How does a binder grip a surface where oily side chains lie among charged and polar ones? This site, on a DUF2249 domain-containing protein, poses that problem: a helix bearing L67, L70, T71 and N74, a loop with P78 and D79, and a strand with D82, L83, Y85 and R88.

Target: MATQLNLAKAPARHGGCGCGCGDASDATPELLASSLPKVVRHGAIIGGLTSMKPGQKVVLVVDHDPLPLLTQLNRVAPDALDLAYLERGPELFRLEFTRR

Starting binder, a nanobody: DVQLVESGGGLVQAGGSLRVSCAASGRLSSRAIMGWFRQAPGKEREFVAAISRSDGSTYYADSVKGRFTISRDSAKNTVYLQMNSLKPEDTAVYYCAASRLNVLDKFKHEELINYWGQGTQVTVSS

Predicted complex (target, then binder):
Amino acid sequence: MATQLNLAKAPARHGGCGCGCGDASDATPELLASSLPKVVRHGAIIGGLTSMKPGQKVVLVVDHDPLPLLTQLNRVAPDALDLAYLERGPELFRLEFTRR
Amino acid sequence: DVQLVESGGGLVQAGGSLRVSCAASGRLSSRAIMGWFRQAPGKEREFVAAISRSDGSTYYADSVKGRFTISRDSAKNTVYLQMNSLKPEDTAVYYCAASRLNVLDKFKHEELINYWGQGTQVTVSS
């Protein structure tokens, strides 16, 4: 059975800004690693992160510090992304990626 | 495209001081992290110190805290490691390293290093 891809999103801007501008209630959209099927998880995360336009952000939510993912990102797309840790465990890690 | 060149290694008596330098050439982002690893004979290479090129924040291995100071030259792509109160166990080849990942404490992981220098020998005699 096929698994649907799920992404957590920040609430849409109230008031109808057509450019996707943030507002006071906006949070960076979250990507829950566990929502991706294991067979495509690593590739889907890398593909999604590297496809963002400059200035776009997403928070990757994982249940451990993802050193293998970071290693691969640093090899295949050096300088493409800035990373900030928003939460460092022990149960959840939240990594905010910004496309440069 | 990026080359790292160490200098300043040598022989020093225990308790002494030595400063090593690393100059980066080529295009290295201002968000990159630079720092030092060392490898003693028969041992695995280990993290020593790192500095953020953008804001100057520093991160040290526990074994060198309080004795070693990493710094940068804001006008040049150069970092320095001032090594004080040297011990024979500090004897090693010191490697300059750079990572394009902009998270300072992740520099300790060798697999996240993009560029390595050739190394400079530091020998501390007893």

All structures and binding effects here are computed, and none has been tested experimentally. Numbering is sequential along each chain, without an antibody scheme. Replacements are always in the binder, and each mutant is made from and compared with the parent, the best design so far.

In CDR3, S99 grazes target N74 and E111 rests on target T71. Would S99N with E111D hurt binding?

Result: Yes, it is predicted to hurt badly. D111 still meets T71, but N99 finds no steady partner, and binder N102 loses its hydrogen bond to the backbone of target L83. The loop may shift, through either replacement.

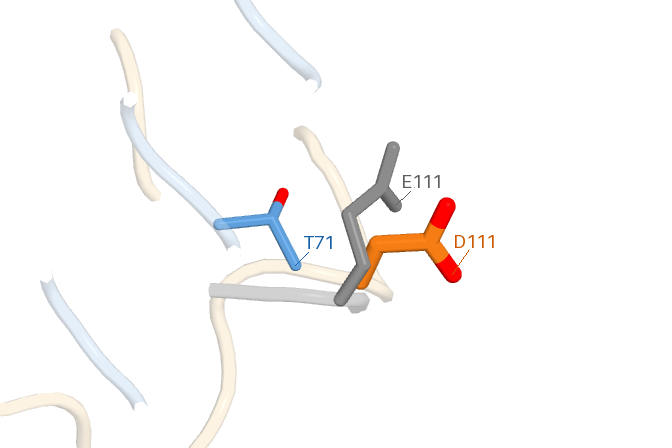
E111D beside target T71, with the old side chain gray, the new orange and the target blue. In every panel, a dashed line is a polar contact in that particular model; a bond that most other predictions lack is treated as absent in the text.

K106 pairs with target D65 and lies against target L67 and Y85, near the like charge of R88. Is K106V bad news for binding?

Result: Yes, very bad news in the model. V106 retains only Y85. Short, branched valine may fill this space poorly.

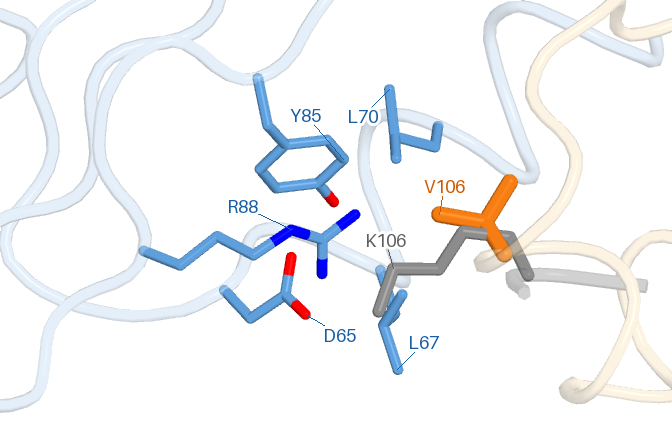
K106V with target D65, L67, Y85 and R88.

N102 hydrogen-bonds to the backbone of target L83. Does N102Q disrupt association?

Result: Yes, severe disruption is predicted. Q102 bonds to target D82 instead, and binder R31 stops packing on target D82 and R100. The extra methylene probably carries the amide past its backbone partner.

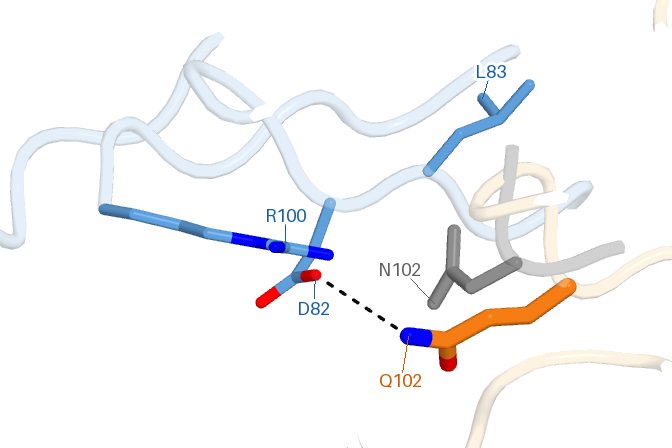
N102Q with target D82, L83 and R100.

E111 touches target T71, while L112 lies on target L70 and T71, its backbone bonded to target N74. Predict the effect of E111Y with L112Y on complex formation.

Result: It is predicted to be strongly disfavoured, and no reliable pose emerges. The rings may be too bulky for this helix face.

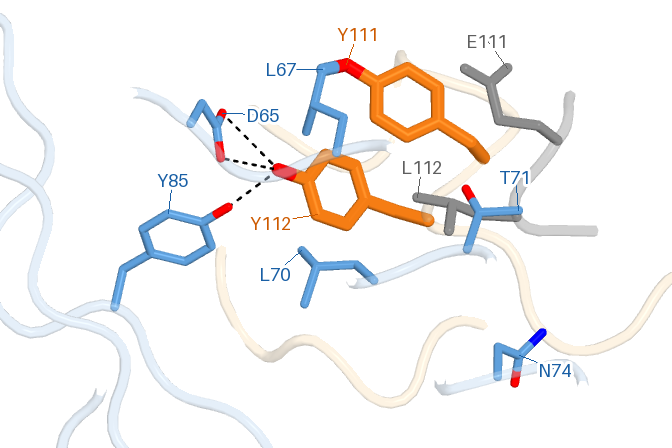
E111Y and L112Y with target L70, T71 and N74.

Binder R100 lies on target P78 and forms a salt bridge with D79; L112 covers target L70 and T71. State how R100K with L112N alters the interaction.

Result: The predicted interaction is greatly diminished. K100 preserves arginine's contacts. N112 hydrogen-bonds to T71 but leaves L70, so lost hydrophobic packing is the likelier cause.

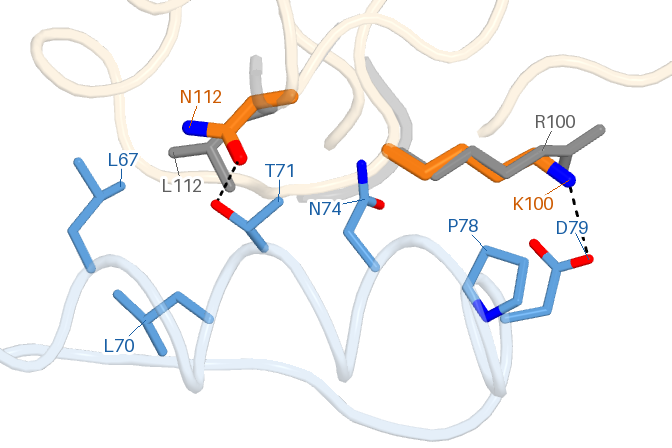
R100K and L112N with target L70, T71, P78 and D79.

K106 contacts target D65, L67 and Y85, and E111 contacts target T71. Is the mutant with K106L and E111N a stronger or weaker binder than the parent?

Result: Stronger, by prediction, and it becomes the parent. L106 keeps Y85 without the salt bridge, N111 only brushes T71, and binder L101 gains target N74. Leucine may suit the aromatic neighbour while removing repulsion from target R88. Valine offered the same and failed, so shape or the accompanying replacement must also matter.

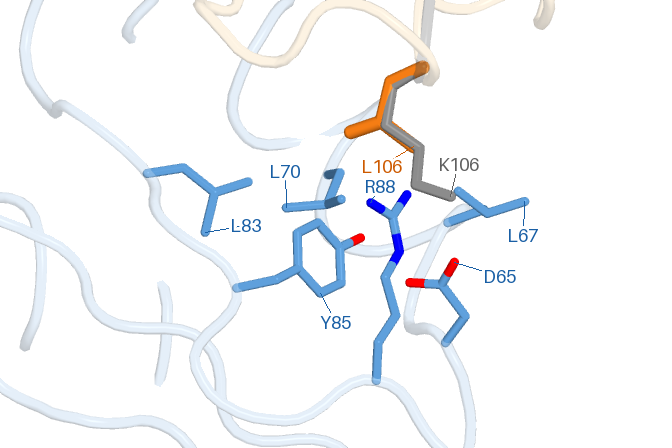
K106L with target D65, L67, Y85 and R88.

L101 now touches target N74, and L106 touches target Y85. Would L101P with L106K hurt binding?

Result: Yes, a large loss is predicted, with no dependable pose. Proline may distort CDR3, and lysine restores a positive charge near target R88; their effects cannot be separated.

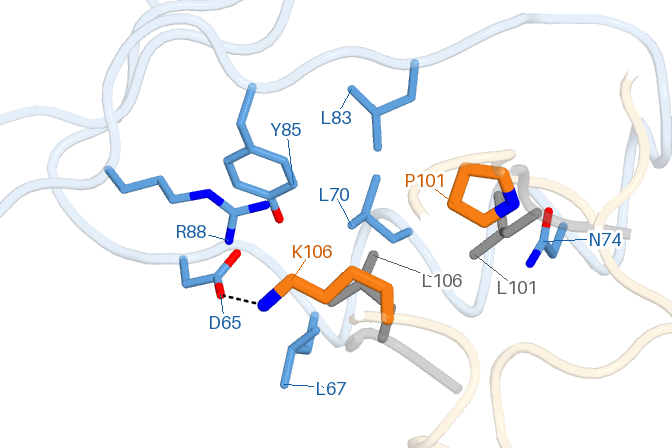
L101P and L106K with target N74, Y85 and R88.

D105 forms a salt bridge with target R88, next to L106 on target Y85. Is D105Q with L106K bad news?

Result: Yes, the predicted damage is heavy. K106 regains target D65 and L67, but Q105 has no lasting contact. Removing the acid while adding a base probably suits R88 poorly.

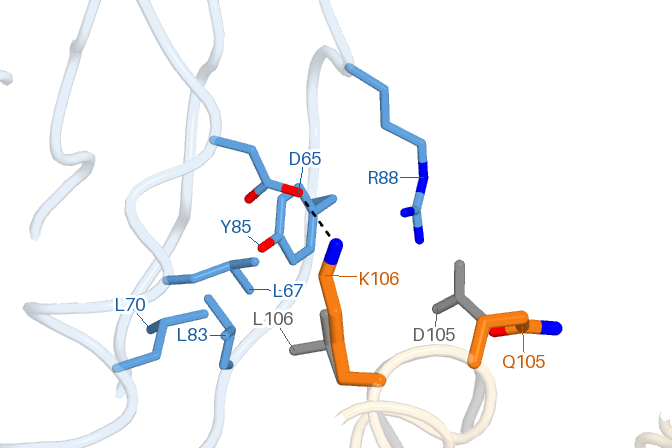
D105Q and L106K with target D65, L67, Y85 and R88.

S29, in CDR1, skims target D79; N102 packs on target D82 and bonds to the L83 backbone. Does S29P with N102K disrupt association?

Result: Yes, association is predicted to suffer. P29 remains marginal, while K102 holds nothing steadily despite the nearby acid. Losing the backbone bond is the likely cost.

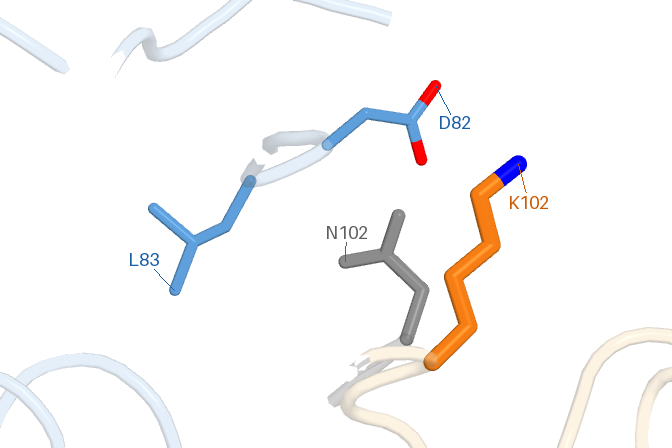
N102K with target D82 and L83.

L106 rests on target Y85, and L112 on target L70 and T71. Predict the effect of L106F with L112T on complex formation.

Result: It is strongly disfavoured in the model. F106 trades Y85 for target D65, L67 and L70. T112 keeps its backbone bond to target N74 but loses its packing, suggesting that this bond cannot substitute for leucine's side chain.

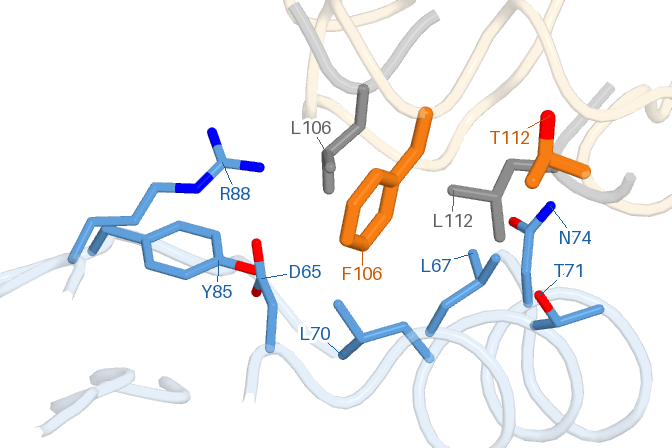
L106F and L112T with target D65, L67, L70, N74 and Y85.

R31, in CDR1, forms a salt bridge with target D82 and packs against target R100; L106 meets target Y85. State how R31H with L106M alters the interaction.

Result: It is predicted to be much diminished. H31 retains only target R100, and M106 moves to target L67. Losing either D82 or Y85 could explain this.

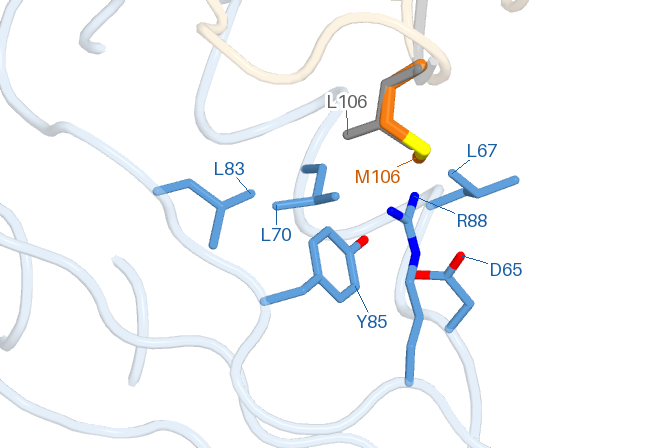
L106M with target L67 and Y85.

N102 holds the backbone of target L83, and L112 covers target L70 and T71. Is the mutant with N102K and L112S stronger or weaker?

Result: Far weaker, as computed, and its placement is uncertain. Plausibly it gives up its hold on both strand and helix.

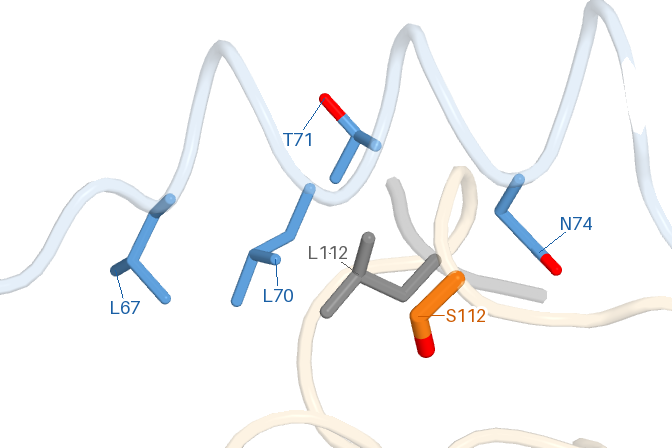
L112S with target L70, T71 and N74.

Binder R100 lies along target P78 and D79, forming a salt bridge with the latter. Would R100L hurt binding?

Result: No, it should help, and this mutant becomes the parent. L100 keeps the packing without the charge pair, while binder L101 moves from target N74 to L83. Nonpolar contact with this loop apparently matters more than the salt bridge.

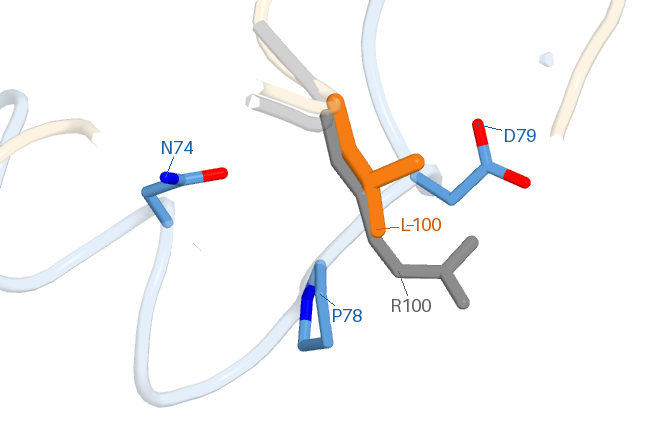
R100L with target P78 and D79.

R31 pairs with target D82, and S99 grazes target N74. Is R31S with S99H bad news?

Result: Yes, predicted binding falls. S31 hydrogen-bonds to target R100 but abandons D82, and H99 makes no stable contact. The lost salt bridge is a plausible cause, though untested alone.

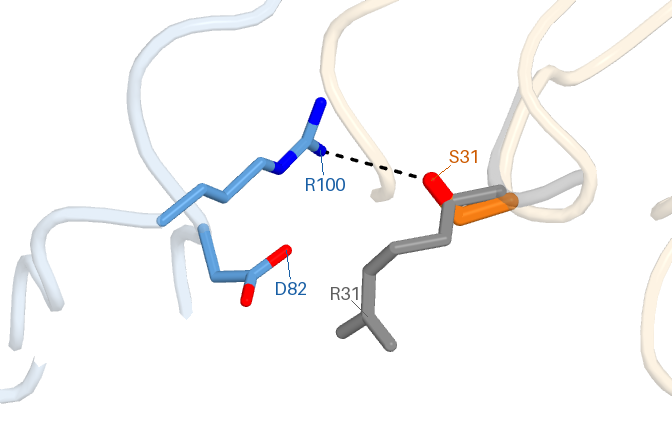
R31S with target D82 and R100.

S99 is just within reach of target N74, and L101 now lies on target L70 and L83. Does S99T with L101V disrupt association?

Result: No, association is predicted to improve, making this the parent. T99 remains marginal, V101 settles on N74, and binder S29 gains a hydrogen bond to target D79. Side chains branched near the backbone may steady the loop, but neither replacement can be credited alone.

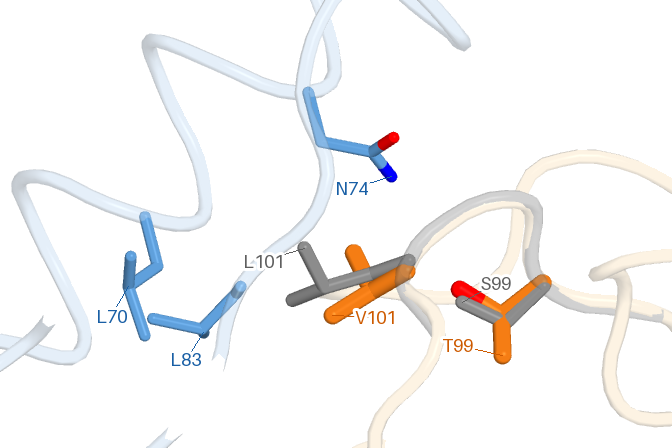
S99T and L101V with target L70, N74 and L83.

V101 sits against target N74. Predict the effect of V101I on complex formation.

Result: Little change is predicted, so valine stays. I101 makes the same contact, and its extra carbon seems to add nothing.

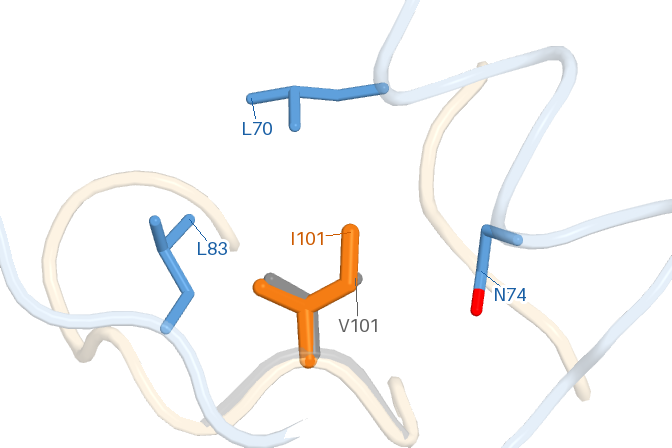
V101I with target L70, N74 and L83.

L100 packs on target P78 and D79, and N114 hydrogen-bonds to target N74. State how L100M with N114Y alters the interaction.

Result: The modelled interaction is sharply diminished. M100 keeps only P78, while Y114 lies against N74 and P78 without the hydrogen bond. The added bulk seems a poor exchange for the lost contacts.

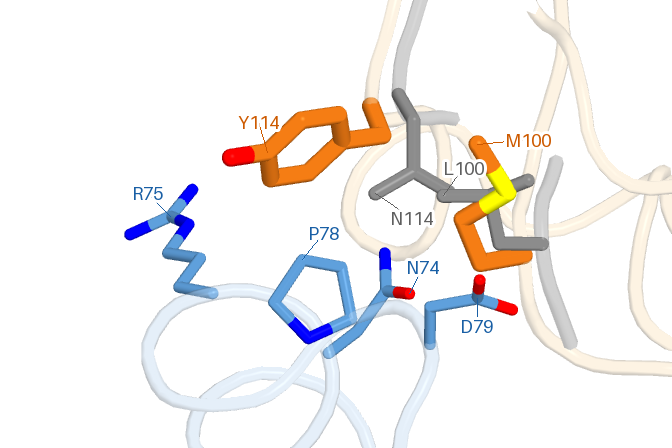
L100M and N114Y with target N74, P78 and D79.

N111 only brushes target T71. Is the N111E mutant stronger or weaker?

Result: Neither; predicted binding is about on par, and asparagine stays. E111 packs on T71 again to no evident benefit, suggesting that K106L drove the earlier gain it shared with E111N.

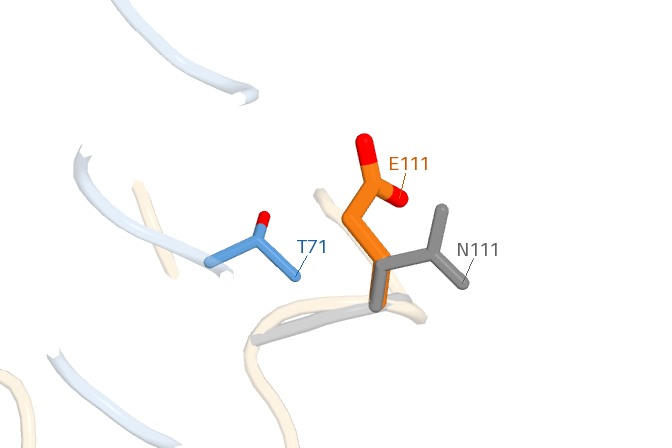
N111E with target T71.

L106 contacts target Y85, and L112 contacts target L70 and T71. Would L106F with L112Y hurt binding?

Result: Yes, it is predicted to hurt greatly, and no trustworthy pose results. Aromatic rings may crowd spaces that accommodate leucine.

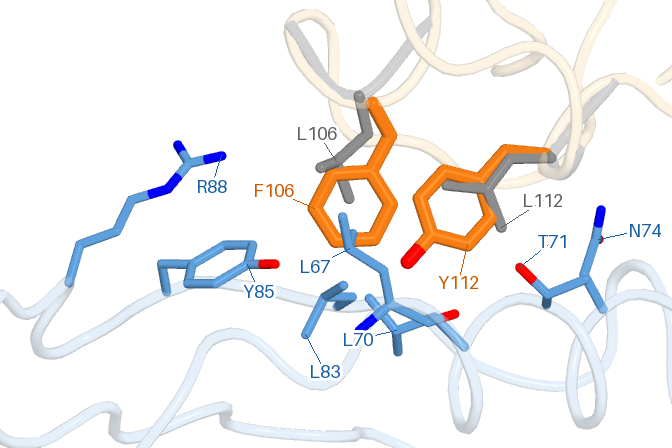
L106F and L112Y, laid onto the earlier design's pose, with target L70, T71 and Y85.

The best design carries S99T, R100L, L101V, K106L and E111N. It is predicted to bind far better than the start, with a confidently modelled interface.

Final binder: DVQLVESGGGLVQAGGSLRVSCAASGRLSSRAIMGWFRQAPGKEREFVAAISRSDGSTYYADSVKGRFTISRDSAKNTVYLQMNSLKPEDTAVYYCAATLVNVLDLFKHENLINYWGQGTQVTVSS

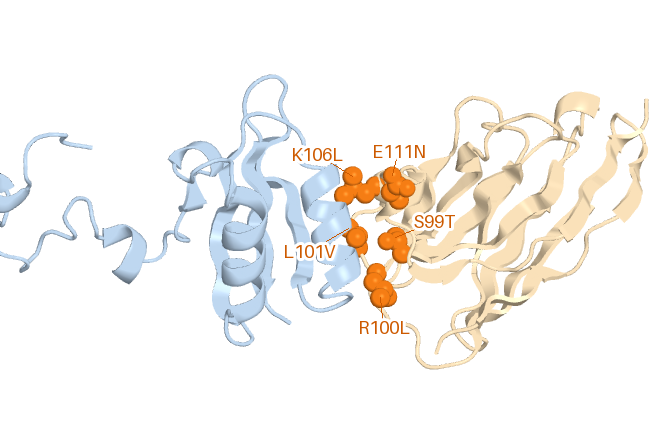
The final complex, target pale blue and binder pale orange, with side chains that differ from the start as orange spheres.

For this target, the predictions favour medium-sized aliphatic side chains in CDR3: leucine at 100 on target P78 and D79, at 106 on target Y85, and at 112 on target L70 and T71, with valine or isoleucine at 101 against target N74. Binder V103 on target L83 and Y85, and H109 on target L67, add packing but were never varied.

They also favour retaining particular polar partners: binder N102 for the backbone of target L83, N114 for target N74, R31 for target D82 and D105 for target R88. Of these, only N102 was replaced alone. Position 111 accepts asparagine or glutamate, and salt bridges to target D65 and D79 appear dispensable.

The predictions argue against longer side chains at 102 and valine at 106. On the evidence of paired replacements, they also discourage proline at 101, a return to lysine at 106, aromatic rings at 106 or 112, and small polar residues at 112.